# Design review: a minibinder against a DUF952 domain-containing protein

The starting design is an 85-residue helical minibinder that meets its target, a DUF952 domain-containing protein, through its second and third helices and the loop between them. All structures and outcomes here come from computation, with nothing measured in an experiment.

Target sequence: MIYHVVPLAEWTADPDRPYAPASLADDGFVHCSPDEPTTLAVVNAFYRTAPRPLLALVLDESRLTAPLKWERAAPAPPPGVPTGTPFPHVHGPLDRDAVTSVKEVCFDERNRATGLRDTPPGKVGCRLDPGA

Starting binder sequence: MSERRRRMRELLERMMEYLMEMEELLKATGDYNEDIREDLEEMRDIVRWFMSYPPTPSRFRLFRERFESFQEVVEEHLVRVLRSK

Computed backbone of the complex, before any changes:
Amino acid sequence: MIYHVVPLAEWTADPDRPYAPASLADDGFVHCSPDEPTTLAVVNAFYRTAPRPLLALVLDESRLTAPLKWERAAPAPPPGVPTGTPFPHVHGPLDRDAVTSVKEVCFDERNRATGLRDTPPGKVGCRLDPGA
Amino acid sequence: MSERRRRMRELLERMMEYLMEMEELLKATGDYNEDIREDLEEMRDIVRWFMSYPPTPSRFRLFRERFESFQEVVEEHLVRVLRSK
Repeated sequence: MIYHVVPLAEWTADPDRPYAPASLADDGFVHCSPDEPTTLAVVNAFYRTAPRPLLALVLDESRLTAPLKWERAAPAPPPGVPTGTPFPHVHGPLDRDAVTSVKEVCFDERNRATGLRDTPPGKVGCRLDPGA
Repeated sequence: MSERRRRMRELLERMMEYLMEMEELLKATGDYNEDIREDLEEMRDIVRWFMSYPPTPSRFRLFRERFESFQEVVEEHLVRVLRSK
């Protein structure tokens, strides 16, 4: 399982198409993370002011149609991640049916990411079904 | 070196200069906002990190948005402090 960080509004903006974030055009690949601690480190480095709710999509690698490559972090691993940790880069749009669950990033009063939580039914302002 | 990478480095240098000037202004007012101080220190650390390890374009764009948001916050704070004196 690998993780991708995306604002809810961006994830839901065009749900009938494979998801193609701006990084695909700009960097040549979709940025993903190998585990939850690394996902939180990425959020703290890059997404503290991103629109909320902020999601972590949990992806089944076997359902991806685009090439998945494990490469060095770009630019380097965020603070708290060991140097040389390989990061999953998806070299094409994400298949929406590769999403097995959707987690919400939790933030503290200082805008720091503190955890990922499952989105319980009927509790959030949005209802997200993985892979549906 | 590409023009985009050269421009990115120039922007990072300007960001560092801005952060140093804001730190001096905050010290001069004597009005420490702990959240602004901690955010300033973190911004400075990220700028140094990117000078050592240049980010991808999308990563740099995300950081620029965060930096611009910080600029609004710190400048609004300084206006409030100066007005209350």

On helix 2, the binder's Asp35, Glu38, Asp39 and Glu42 form salt bridges with a target patch made of Arg48, Arg110 and Arg112. Further along, the binder's Trp49, Phe50 and Tyr53 cover the target's Phe46 and a proline-rich loop running from Pro75 to Pro79. The binder's Thr56, Ser58 and Arg61 engage the target's Asp26 and Asp27, while Arg59, Leu62 and Arg66 on helix 3 follow the target stretch from Asn44 to Arg48.

Every replacement is made in the binder, and each variant is built from and compared with the best design so far.

## 1. Positions 42 and 66

Alanine in place of both Glu42 and Arg66 is predicted to diminish binding. Glu42 originally pairs with the target's Arg48 and Arg112, and Arg66 hydrogen-bonds to the backbone of the target's Asn44. A methyl group can do neither job, and the variant has no reliable pose.

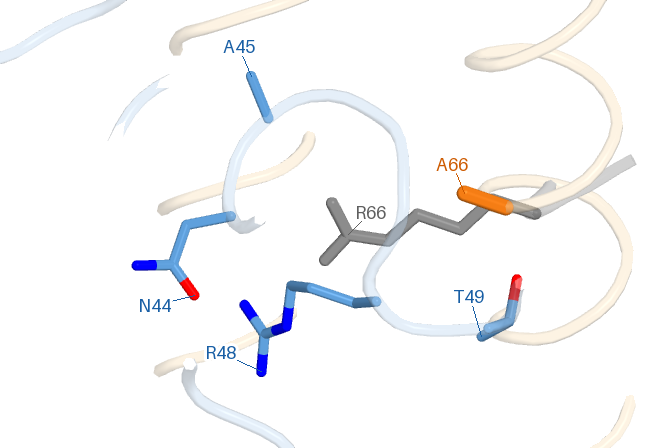
Alanine (orange) in place of Arg66 (gray), with the target's Asn44, Ala45, Arg48 and Thr49 in blue. These views use one predicted model apiece and draw its polar contacts as dashes; some don't hold up in repeat predictions, and the text doesn't count them.

## 2. Positions 39 and 58

With valine in place of Asp39 and asparagine in place of Ser58, predicted affinity is far lower. Valine cannot keep the salt bridge to the target's Arg48, and asparagine may be too large where serine hydrogen-bonds to the target's Asp27. The placement is too uncertain to separate these effects.

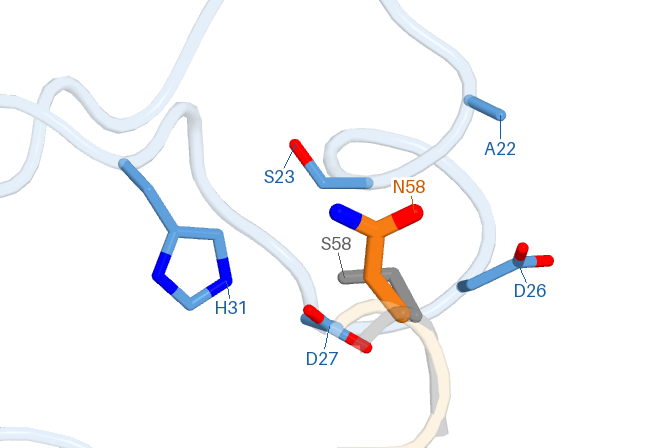
Asparagine in place of Ser58 near the target's Ser23, Asp27 and His31, with the variant overlaid on the earlier pose.

## 3. Positions 54 and 62

Serine in place of Pro54, together with isoleucine in place of Leu62, ranks lower. Pro54 only grazes the target's Pro75, whereas Leu62 rests against the target's Phe46 and Tyr47. A looser loop or a differently branched side chain could be responsible, but no dependable pose emerges.

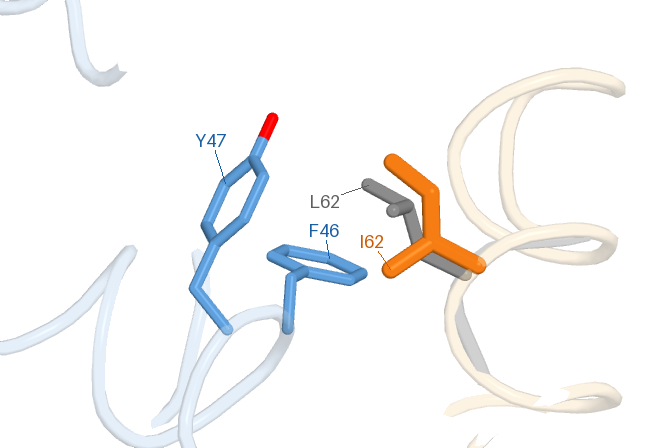
Isoleucine in place of Leu62 beside the target's Phe46 and Tyr47.

## 4. Positions 39 and 58

The modelled interaction gets weaker with glutamate in place of Asp39 and alanine in place of Ser58. Glutamate keeps the charge facing the target's Arg48 but lengthens the side chain, and alanine removes the hydroxyl available to the target's Asp27. The docking is uncertain, though the result suggests that these positions together need precise geometry.

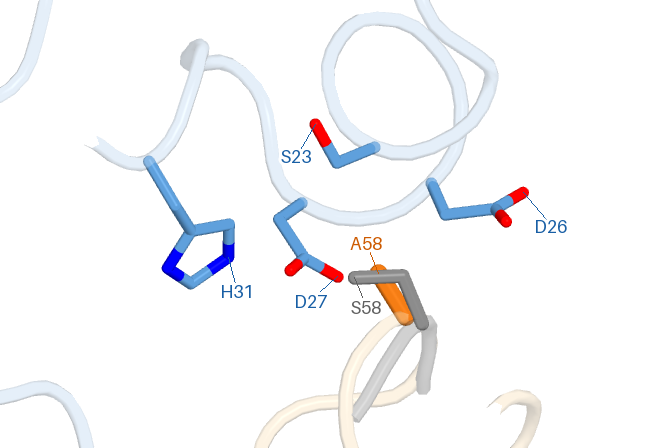
Alanine in place of Ser58 near the target's Ser23, Asp26 and Asp27.

## 5. Positions 42 and 53

Glycine in place of Glu42 and arginine in place of Tyr53 leave the ranking about level, and are not kept. Position 42 loses its salt bridges, and the binder's Arg66 stops packing against the target's Arg48. Arg53 retains tyrosine's contact with the target's Pro75 and hydrogen-bonds to its backbone, but approaches the like-charged target Arg72. Gains and losses may cancel.

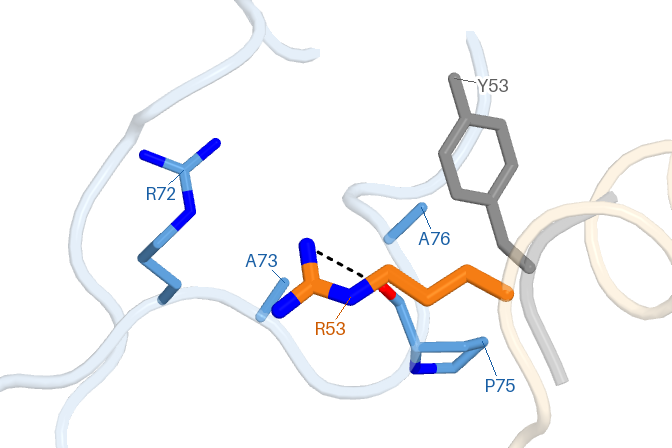
Arginine in place of Tyr53 beside the target's Arg72, Pro75 and Ala76.

## 6. Positions 53 and 62

Predicted affinity is lower with alanine in place of Tyr53 and phenylalanine in place of Leu62. The first removes a ring lying on the target's Pro75 and Ala76, and the second adds bulk against the target's Phe46 and Tyr47. Crowding is plausible, although the model cannot place this variant with confidence.

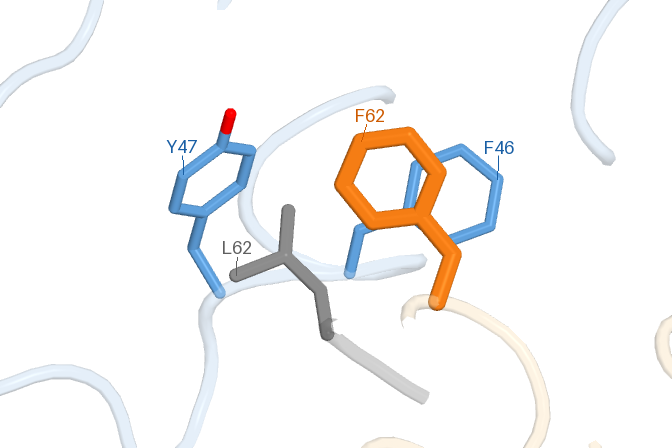
Phenylalanine in place of Leu62 next to the target's Phe46 and Tyr47.

## 7. Positions 69 and 73

Glutamine in place of Ser69 and glutamate in place of Val73 are predicted to boost binding, and both are carried forward. Serine hardly reaches the target's Thr49, while the longer glutamine packs against it and forms a hydrogen bond. Position 73 makes no lasting target contact either way, and the target's Pro75 trades the binder's Tyr53 for Trp49. Gln69 is the more visible explanation, but it is not tested alone.

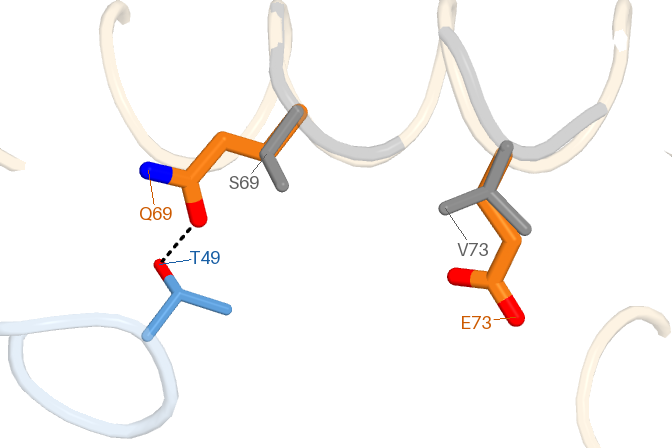
Glutamine in place of Ser69 and glutamate in place of Val73, with the target's Thr49.

## 8. Position 66

Glutamine in place of Arg66 leaves predicted binding essentially unchanged and is set aside. Arginine hydrogen-bonds to the target backbone at Asn44 and Ala45 and packs against the target's Arg48 despite their like charges. Glutamine bonds to the backbone at Ala45 and Arg48, so relief from repulsion may offset the lost packing.

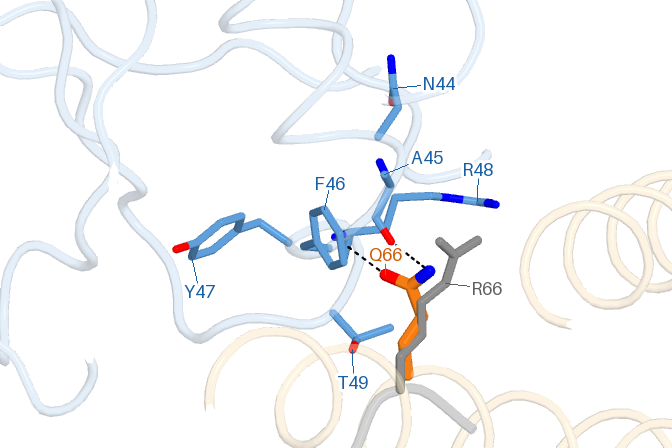
Glutamine in place of Arg66 along the target stretch from Asn44 to Thr49.

## 9. Positions 57 and 69

A variant with leucine in place of Pro57 and histidine in place of Gln69 ranks lower. Pro57 only brushes the target's Asp26 and Asp27. Histidine's rigid ring may not reproduce glutamine's hydrogen bond to the target's Thr49, but there is no trustworthy pose to check.

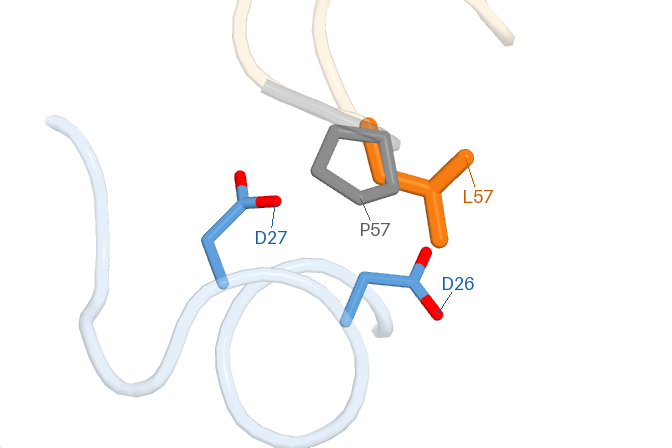
Leucine in place of Pro57 near the target's Asp26 and Asp27.

## 10. Positions 39 and 50

Tyrosine in place of Asp39 and asparagine in place of Phe50 make the modelled interaction much weaker. The pair removes both the charge facing the target's Arg48 and the ring covering the target's Phe46 and Pro75. Losing electrostatic and hydrophobic support together may explain why no settled pose remains.

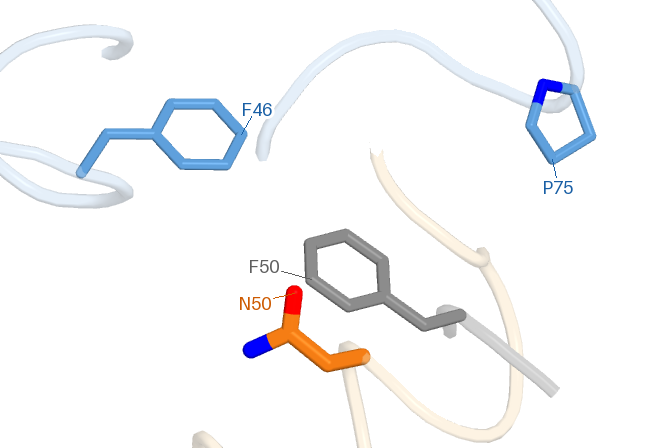
Asparagine in place of Phe50 beside the target's Phe46 and Pro75.

## 11. Position 38

Arginine in place of Glu38 is predicted to diminish binding. The salt bridge to the target's Arg110 gives way to packing against the like-charged target Arg112. In this design, that exchange appears to cost more than it returns.

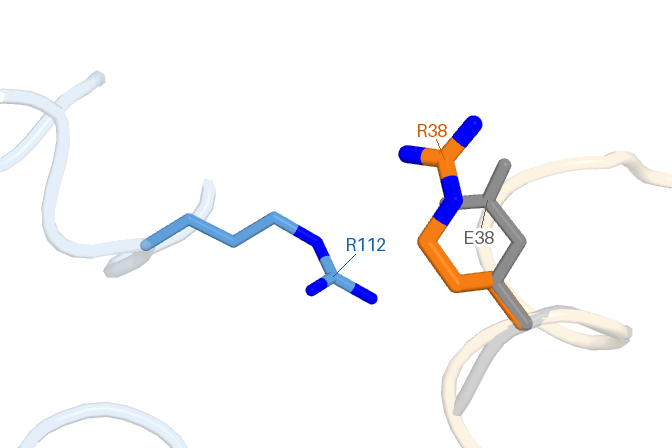
Arginine in place of Glu38 near the target's Arg112, with the earlier binder overlaid on the new pose.

## 12. Position 59

With tyrosine in place of Arg59, predicted affinity is lower. Both side chains pack against the target's His31 and Phe46, but tyrosine gives up the target's Pro75 and exchanges a hydrogen bond to the target's Tyr47 for packing. The binder's Thr56 now touches His31, and its Glu42 loses the salt bridge to the target's Arg112. The cost may lie in these surrounding shifts as much as in the ring.

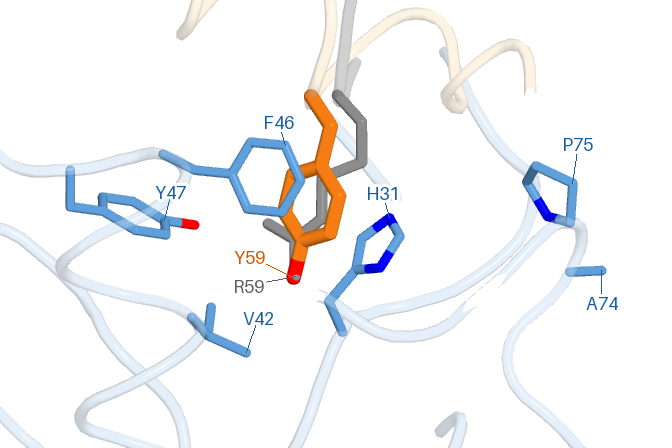
Tyrosine in place of Arg59 among the target's His31, Phe46, Tyr47 and Pro75.

## 13. Positions 38 and 59

Tyrosine in place of both Glu38 and Arg59 ranks lower. Tyr38 gives up the salt bridge to the target's Arg110 and only skims Arg112. Tyr59 packs against the target's His31 and Phe46, and both it and the binder's Ser58 hydrogen-bond to His31. The binder's Thr56 again meets His31, and packing around the target's Pro75 is reshuffled. The new contacts apparently do not cover the losses.

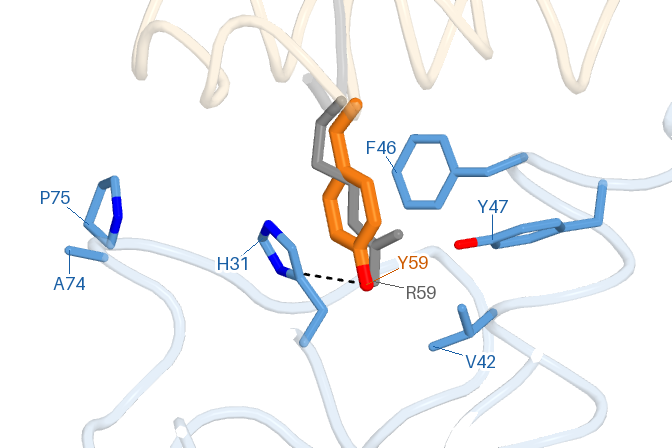
Tyrosine in place of Arg59 with the target's His31, Val42, Phe46 and Tyr47.

## 14. Positions 34 and 66

The modelled interaction gets weaker with glutamine in place of Glu34 and serine in place of Arg66. Glu34 has no stable target partner, so a likely cause is that serine is too short to reach the target backbone at Asn44 and Ala45. The pose is unreliable, and the lost negative charge could also matter.

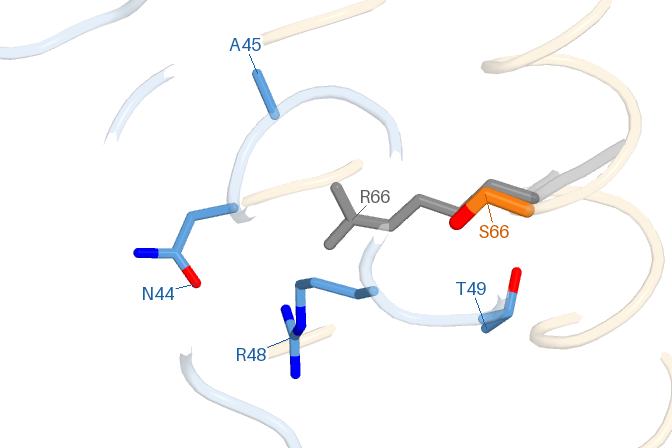
Serine in place of Arg66 facing the target's Asn44, Ala45 and Arg48.

## 15. Positions 58 and 66

Asparagine in place of both Ser58 and Arg66 is predicted to diminish binding sharply, leaving no credible pose. Both variants containing Asn58 fall steeply, which suggests a poor fit beside the target's Ser23 and Asp27. Asn66 is also shorter than the tolerated glutamine and may miss the target backbone.

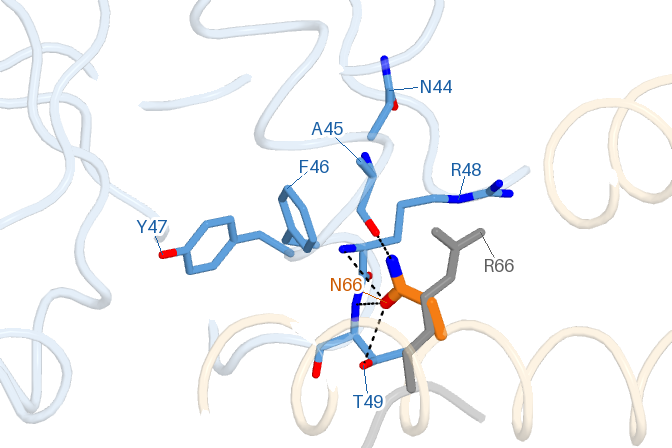
Asparagine in place of Arg66 opposite the target stretch from Asn44 to Thr49.

## 16. Positions 56 and 59

Valine in place of Thr56, combined with tyrosine in place of Arg59, ranks higher and becomes the best design so far. Valine gives up threonine's hydrogen bond to the target's Asp27 and makes only light contact. Tyr59 nestles among the target's His31, Val42, Phe46 and Tyr47. The binder's Ile46 gains packing against the target's Ala45 and Pro79, while its Trp49 trades packing at the target's Pro75 and Ala76 for a hydrogen bond to the Ala76 backbone.

Since Tyr59 alone ranks lower, Val56 makes the difference in this setting, perhaps by letting the ring settle differently. Valine is not tested without tyrosine.

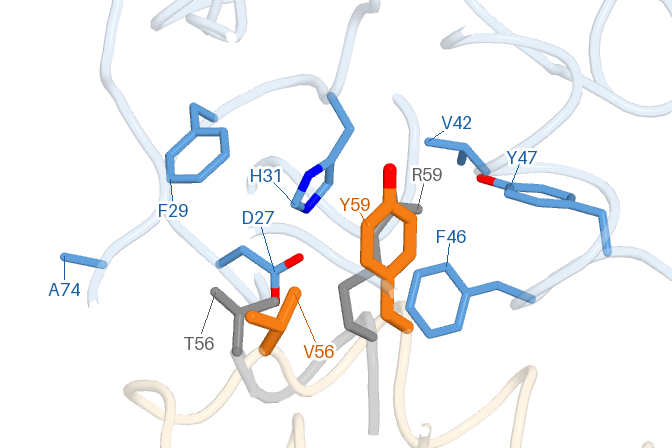
Valine in place of Thr56 and tyrosine in place of Arg59 near the target's Asp27, His31, Val42, Phe46 and Tyr47.

## 17. Position 66

Glutamine in place of Arg66 is predicted to boost binding and is retained. It hydrogen-bonds to the target backbone at Ala45, Tyr47 and Arg48, and keeps arginine's packing against the target's Arg48 and Thr49 without the charge repulsion. The same replacement is neutral in variant 8, so Val56 and Tyr59 probably position helix 3 to make better use of the amide.

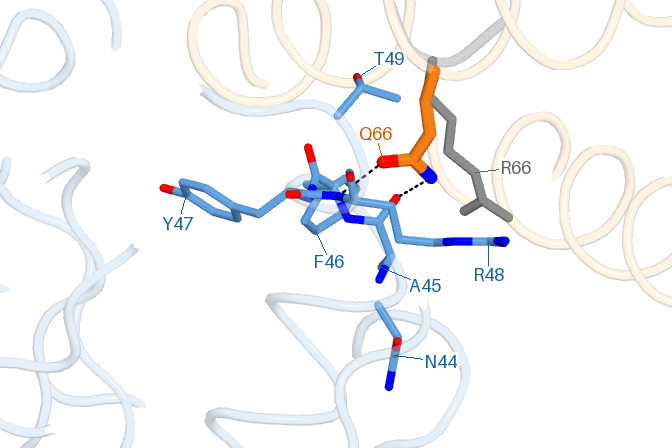
Glutamine in place of Arg66 beside the target's Ala45, Tyr47, Arg48 and Thr49.

## 18. Positions 38 and 53

Predicted affinity is higher with arginine in place of Glu38 and methionine in place of Tyr53, and both are adopted. Arg38 gives up salt bridges to the target's Arg110 and Arg112 and lies against Arg112. Met53 keeps tyrosine's contact with the target's Ala74 but not Ala73. Meanwhile, the binder's Glu73 takes over from Asp35 as a salt-bridge partner for Arg110.

These contacts do not clearly explain the gain. Arg38 alone ranks lower in variant 11, so its effect may depend on its surroundings, or Met53 may outweigh it.

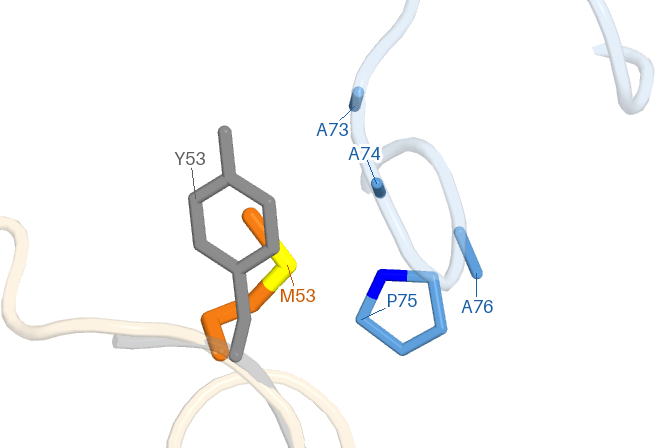
Methionine in place of Tyr53 beside the target loop from Ala73 to Ala76.

## 19. Positions 53 and 57

Glycine in place of Met53 and leucine in place of Pro57 rank about the same, and are not adopted. Glycine gives up most of the contact with the target's Ala74. Leu57 packs against the target's Asp26 and bonds through its backbone to Asp27, and the binder's Ile46 and Gln66 gain contact with the target's Phe46. These additions may balance the loss.

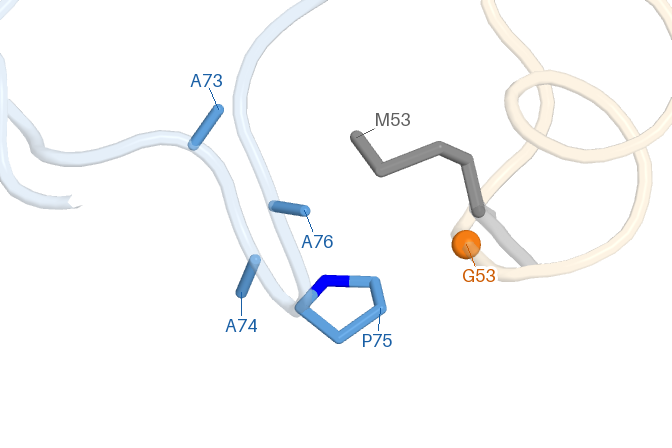
Glycine in place of Met53 near the target's Ala74 and Pro75.

## The final design

Variant 18 is the best overall, ranking far higher than the start with a confidently predicted interface. It carries Arg38, Met53, Val56, Tyr59, Gln66, Gln69 and Glu73.

Final binder sequence: MSERRRRMRELLERMMEYLMEMEELLKATGDYNEDIRRDLEEMRDIVRWFMSMPPVPSYFRLFREQFEQFQEEVEEHLVRVLRSK

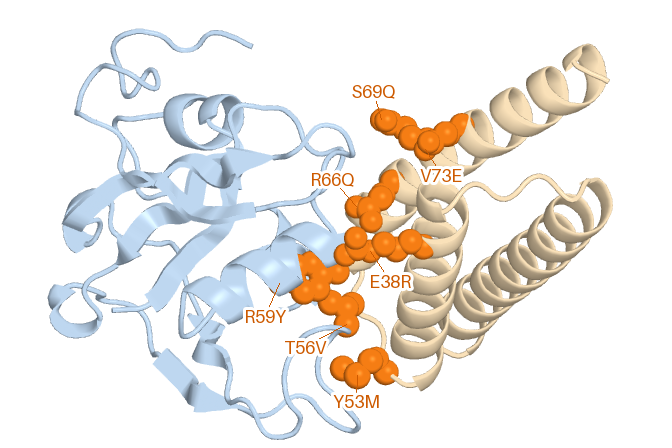
The final complex, with the target in pale blue, the binder in pale orange and side chains that differ from the start as orange spheres.

## What this target wants

The predictions favor hydrophobic cover around the target's Phe46, Tyr47 and proline-rich loop. The binder supplies it through Ile46, Trp49, Phe50, Leu62 and Tyr59, the last favored only alongside Val56. Position 53 appears more permissive.

Along the target stretch from Ala45 to Thr49, the predictions favor long, neutral amides at binder positions 66 and 69. At the target's Asp26 and Asp27, the final design keeps Arg61 for a salt bridge and the small Ser58 for hydrogen bonding. Against the target's Arg48, Arg110 and Arg112, it uses acidic residues at 39, 42 and 73, so Arg38 is not a general case for adding positive charge.

The predictions disfavor replacing Asp39, Ser58 or Leu62, making Phe50 polar, or putting a side chain shorter than glutamine at 66, although each warning comes from paired replacements. Outcomes at 38, 59 and 66 change with the rest of the design, so replacements there are worth reassessing whenever the binder changes.